Biochemist: The target is the C2 domain of mouse double C2-like domain-containing protein gamma: ALGTLEFTLLFDEDNSALHCTAHRAKGLKPPAAGSVDTYVKANLLPGASKASQLRTRTVRGTREPVWEETLTYHGFTCQDAGRKTLRLCVCEDSRLRRRRRGPPLGELRVPLRKLVPNRARSFDICL

The starting binder is an antibody Fv: VH: QVQLVQSGAEVKKPGSSVKVSCKASGGNFFRYSISWVRQAPGQGLEYLGEVFVGSGITNYNKKFKGRVTITADKSTSTAYMELSSLRSEDTAVYYCARKGDVFDPEQPRQYYWGQGTMVTVSS VL: DVVMTQSPLSLPVTLGQPASISCRSSQSLQFSEGYNSLNWFQQRPGQSPRRLIYKASNRVSGVPDRFSGSGSGTDFTLKISRVEAEDVGVYYCMQHMLLPKTFGQGTKLEIK

Where do they meet?

Structural biologist: Around target residues L10 to H19, including acidic E13 and D14, then H74 to G82 and the loop from L112 to N118. Numbering is sequential along each chain, and binder residues are marked VH or VL. All structures and binding changes here are computed, not measured.

Biochemist: VL M97, in CDR-L3, rests against the target's helical C78. Give me a call on VL M97E: keep, cut, or indifferent?

Structural biologist: Cut; predicted binding worsens sharply. The mutant has no reliable placement. Presumably a charged carboxylate suits that cysteine's surroundings poorly.

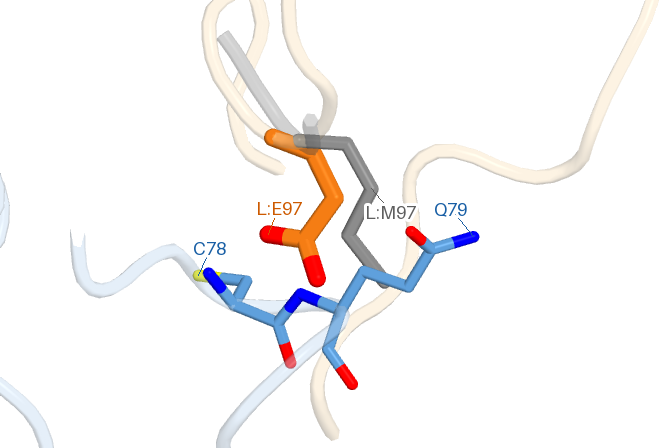
VL M97E overlaid on the parent's pose near target C78 and Q79, with the old side chain gray, the new orange and target residues blue. Here and below, any dashes link polar atoms that lie close in one sampled model; the description keeps to bonds found in a majority of the models.

Biochemist: VL Y35, in CDR-L1, hydrogen-bonds to target E13 and N118 and touches P117. Classify binding with VL Y35R: increased, decreased, or unchanged?

Structural biologist: Greatly decreased, the prediction says, and the new contacts are uncertain. A positive charge near E13 apparently cannot replace the ring and its hydroxyl.

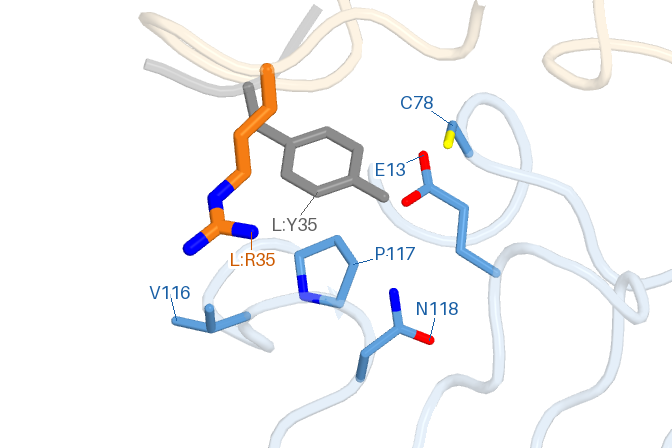
VL Y35R with target E13, P117 and N118.

Biochemist: VL L99, in CDR-L3, contacts target T77. Say whether VL L99W raises binding.

Structural biologist: It doesn't; it lowers predicted binding steeply. No trustworthy arrangement emerges, but tryptophan may be too bulky here.

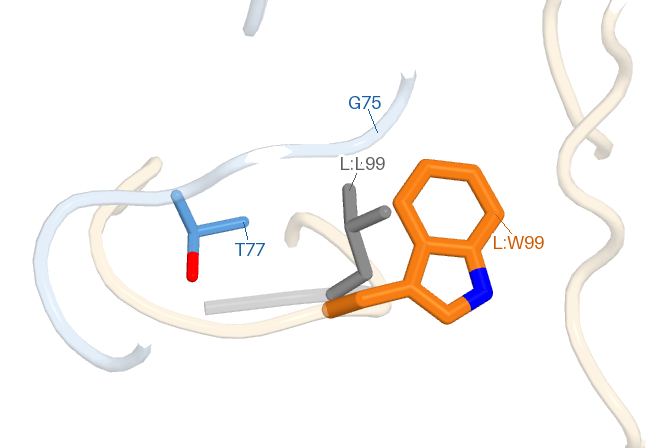
VL L99W overlaid on the parent's pose near target G75 and T77.

Biochemist: VH F103, in CDR-H3, lies against L10 on a target strand. With VH F103I, is binding tightened or loosened?

Structural biologist: Much loosened, by the look of the prediction. The geometry is unclear; perhaps isoleucine, though hydrophobic, lacks the ring's reach.

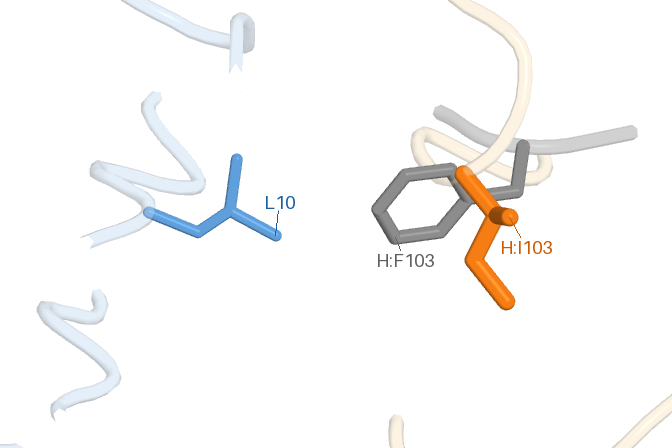
VH F103I with target L10.

Biochemist: VH S55, in CDR-H2, only grazes target H74. Keep, cut, or indifferent on VH S55I?

Structural biologist: Cut; modelled binding worsens. Without a dependable structure, I can only suggest that a branched, nonpolar side chain fits this edge badly.

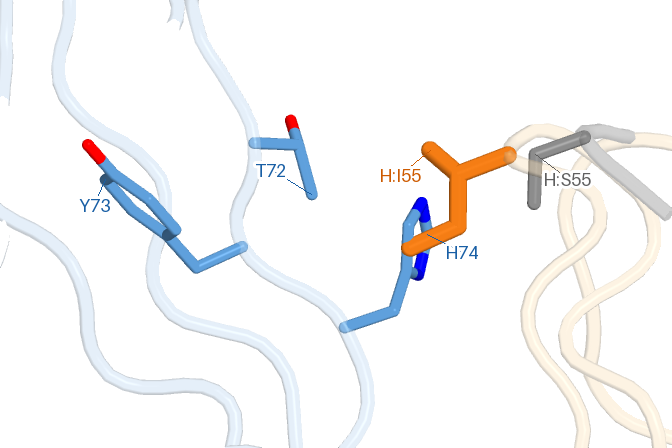
VH S55I overlaid on the parent's pose near target T72, Y73 and H74.

Biochemist: VH R109, in CDR-H3, forms a salt bridge with target D14 and touches N118. How do you classify VH R109S?

Structural biologist: Predicted binding is greatly decreased, with no settled pose. Serine has neither the charge nor the length for that bridge, which probably matters.

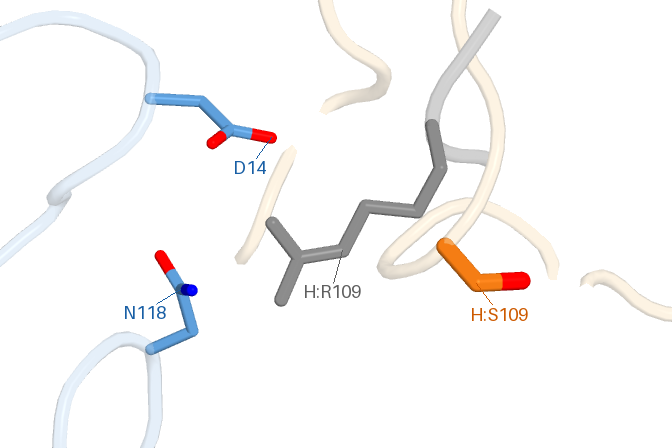
VH R109S with target D14 and N118.

Biochemist: Back to the ring against target L10. Does VH F103S raise binding?

Structural biologist: It doesn't; computed binding falls a long way, and the contacts cannot be assigned. Together with isoleucine, this suggests L10 needs a large nonpolar partner.

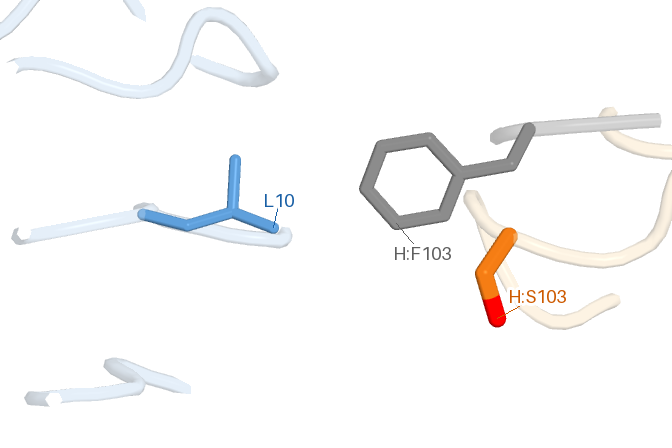
VH F103S with target L10.

Biochemist: And the arginine bridging to target D14: does VH R109F tighten or loosen binding?

Structural biologist: It loosens it in the prediction, though less than serine does. The placement is doubtful. A ring might preserve some packing, but cannot supply the charge.

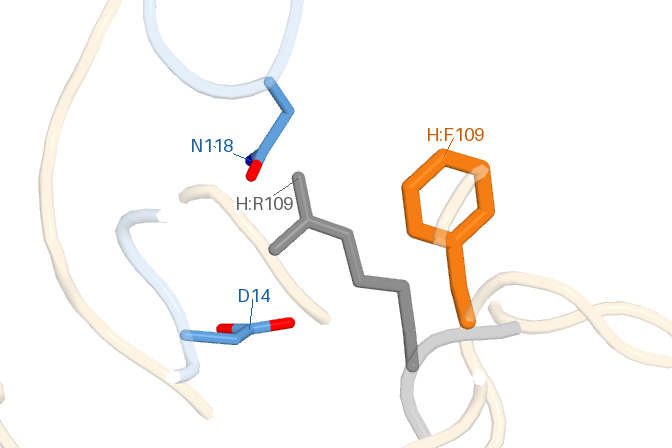
VH R109F with target D14 and N118.

Biochemist: VL M97F replaces the methionine against target C78. What is your call?

Structural biologist: Keep; predicted binding improves, and this becomes the parent. VL F97 nestles against target C78 and Q79, with backbone hydrogen bonds to both and to T77. Elsewhere, VH S33 adds a hydrogen bond to target N15, and VL L99 takes over target G75 from VH F52. The ring likely seats CDR-L3 better, offering nonpolar surface where glutamate offers charge.

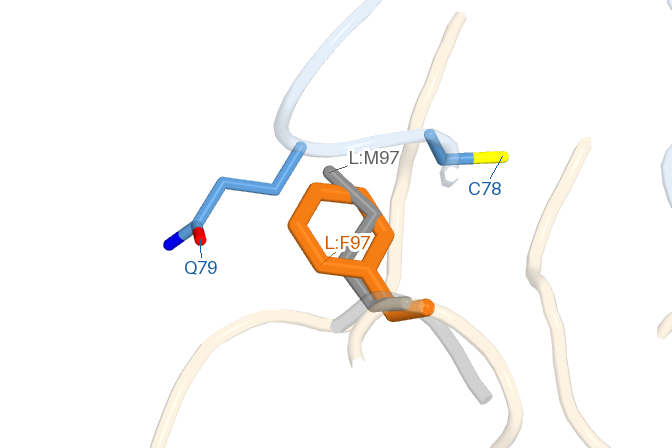
VL M97F with target C78 and Q79.

Biochemist: In that parent, VL F31 of CDR-L1 touches target C78, A81, R113 and P117. Classify the effect of VL F31I.

Structural biologist: Strongly decreased binding, as modelled. The complex is too uncertain to read, but isoleucine may be unable to span the target's helix and loop.

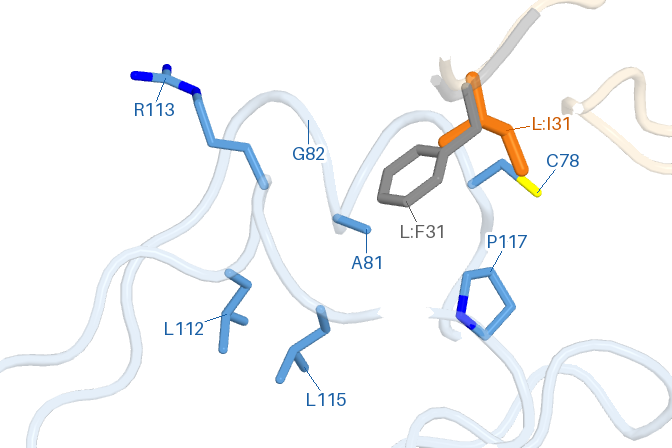
VL F31I with target C78, A81, R113 and P117.

Biochemist: VH S55 now hydrogen-bonds to target H74. Say whether VH S55R raises binding.

Structural biologist: It doesn't; predicted binding is flat, so serine stays. Arginine leans on H74 instead. VH F52 regains target G75 and VH G100 gains a backbone hydrogen bond to target N15, while VH S33 and VH F52 each lose an N15 interaction. These trades may cancel, with flexible, polar arginine accommodated more easily than isoleucine.

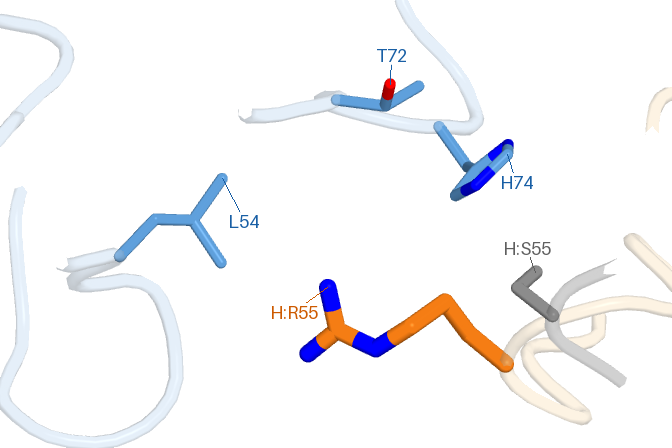
VH S55R with target L54, T72 and H74.

Biochemist: VH P108, in CDR-H3, makes no lasting contact with the target. With VH P108Q, tightened or loosened?

Structural biologist: Tightened, going by the prediction, and the swap joins the parent. Glutamine has no consistent target contact either. VH G100 gains a backbone hydrogen bond to target N15, while VH F52 loses N15 and VH V102 loses target N118. The contacts don't readily explain the gain; removing proline may let the loop relax.

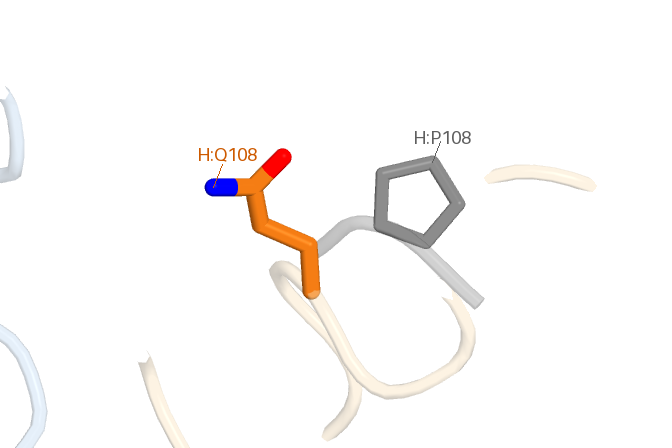
VH P108Q, with no target residue near enough to draw.

Biochemist: VH K99, also in CDR-H3, lies against target D14 and N15. VH K99A: keep, cut, or indifferent?

Structural biologist: Keep; computed binding improves greatly, making this the parent. Alanine still touches D14. VL H96 shifts from target E13 to touch D14 and hydrogen-bond to target S16, and VH V102 recovers target N118. Lysine beside aspartate looks attractive, but its bulk may keep neighbors from settling.

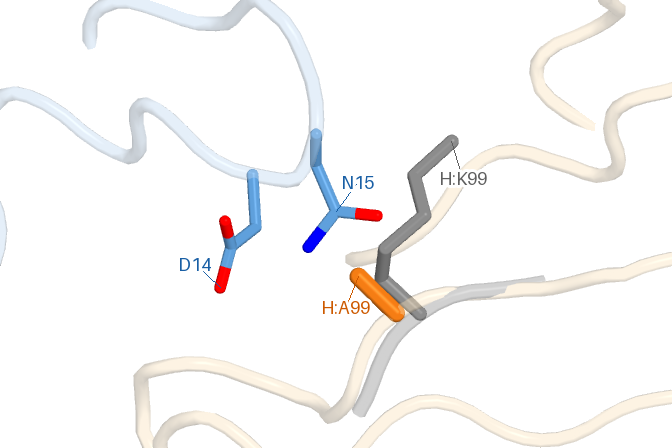
VH K99A with target D14 and N15.

Biochemist: VL Y35 still hydrogen-bonds to target E13 and touches P117. Is binding increased, decreased, or unchanged with VL Y35G?

Structural biologist: Decreased, as predicted here. Glycine keeps no stable contact. VL S32 gains a hydrogen bond to the target's R113 backbone, and VL H96 returns to target E13, losing its bond to S16. As with arginine, losing tyrosine's packing and hydroxyl is the likely cost.

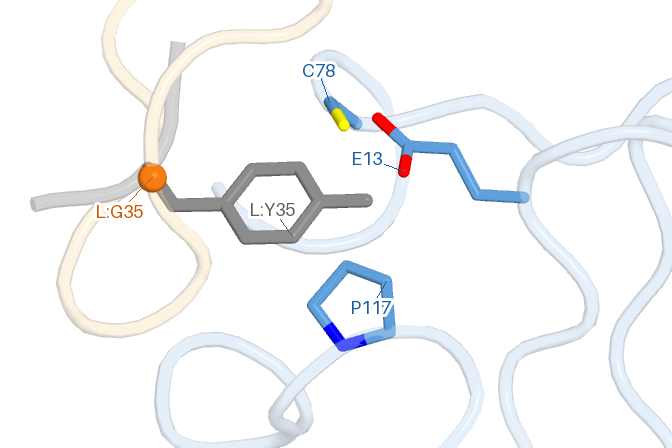
VL Y35G with target E13, C78 and P117.

Biochemist: VL F31 now contacts target F11, C78, A81, R113 and P117. Does VL F31Y raise binding?

Structural biologist: It doesn't; expected binding is about level, so the parent stands. Tyrosine touches target C78, A81, L115 and P117 and hydrogen-bonds to the backbone of L112, R113 and L115, but loses F11. The ring seems to be what counts; the new bonds may only repay the cost of taking the hydroxyl out of water.

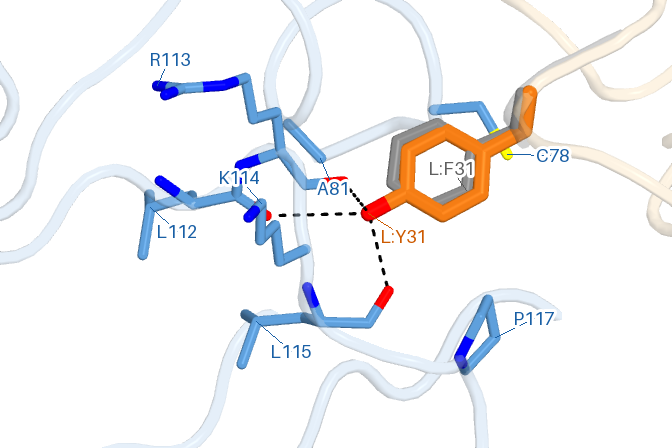
VL F31Y with target C78, A81, L112, R113, L115 and P117.

Biochemist: Which design ranks highest overall?

Structural biologist: VL M97F + VH P108Q + VH K99A, predicted to bind far better than the start, with a confidently modelled interface: VH: QVQLVQSGAEVKKPGSSVKVSCKASGGNFFRYSISWVRQAPGQGLEYLGEVFVGSGITNYNKKFKGRVTITADKSTSTAYMELSSLRSEDTAVYYCARAGDVFDPEQQRQYYWGQGTMVTVSS VL: DVVMTQSPLSLPVTLGQPASISCRSSQSLQFSEGYNSLNWFQQRPGQSPRRLIYKASNRVSGVPDRFSGSGSGTDFTLKISRVEAEDVGVYYCMQHFLLPKTFGQGTKLEIK

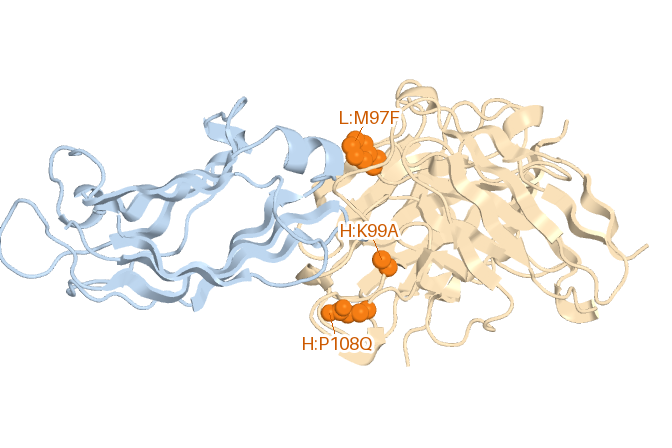
The final complex, target pale blue and binder pale orange, with VL M97F + VH P108Q + VH K99A as orange spheres.

Biochemist: So what does this target want from a binder?

Structural biologist: The predictions favor aromatic rings: phenylalanine at VL 97 against target C78 and Q79, phenylalanine or tyrosine at VL 31 between the target's helix and P117, tyrosine at VL 35 by target E13, and phenylalanine at VH 103 on target L10. At the acidic loop, they favor VH R109 for salt bridges to E13 and D14, with small alanine at VH 99 and glutamine over proline at VH 108. VH 55 accepts serine or arginine.

They disfavor replacing those rings with the nonaromatic residues tried, removing the charge at VH 109, tryptophan in place of VL L99, and isoleucine at VH 55.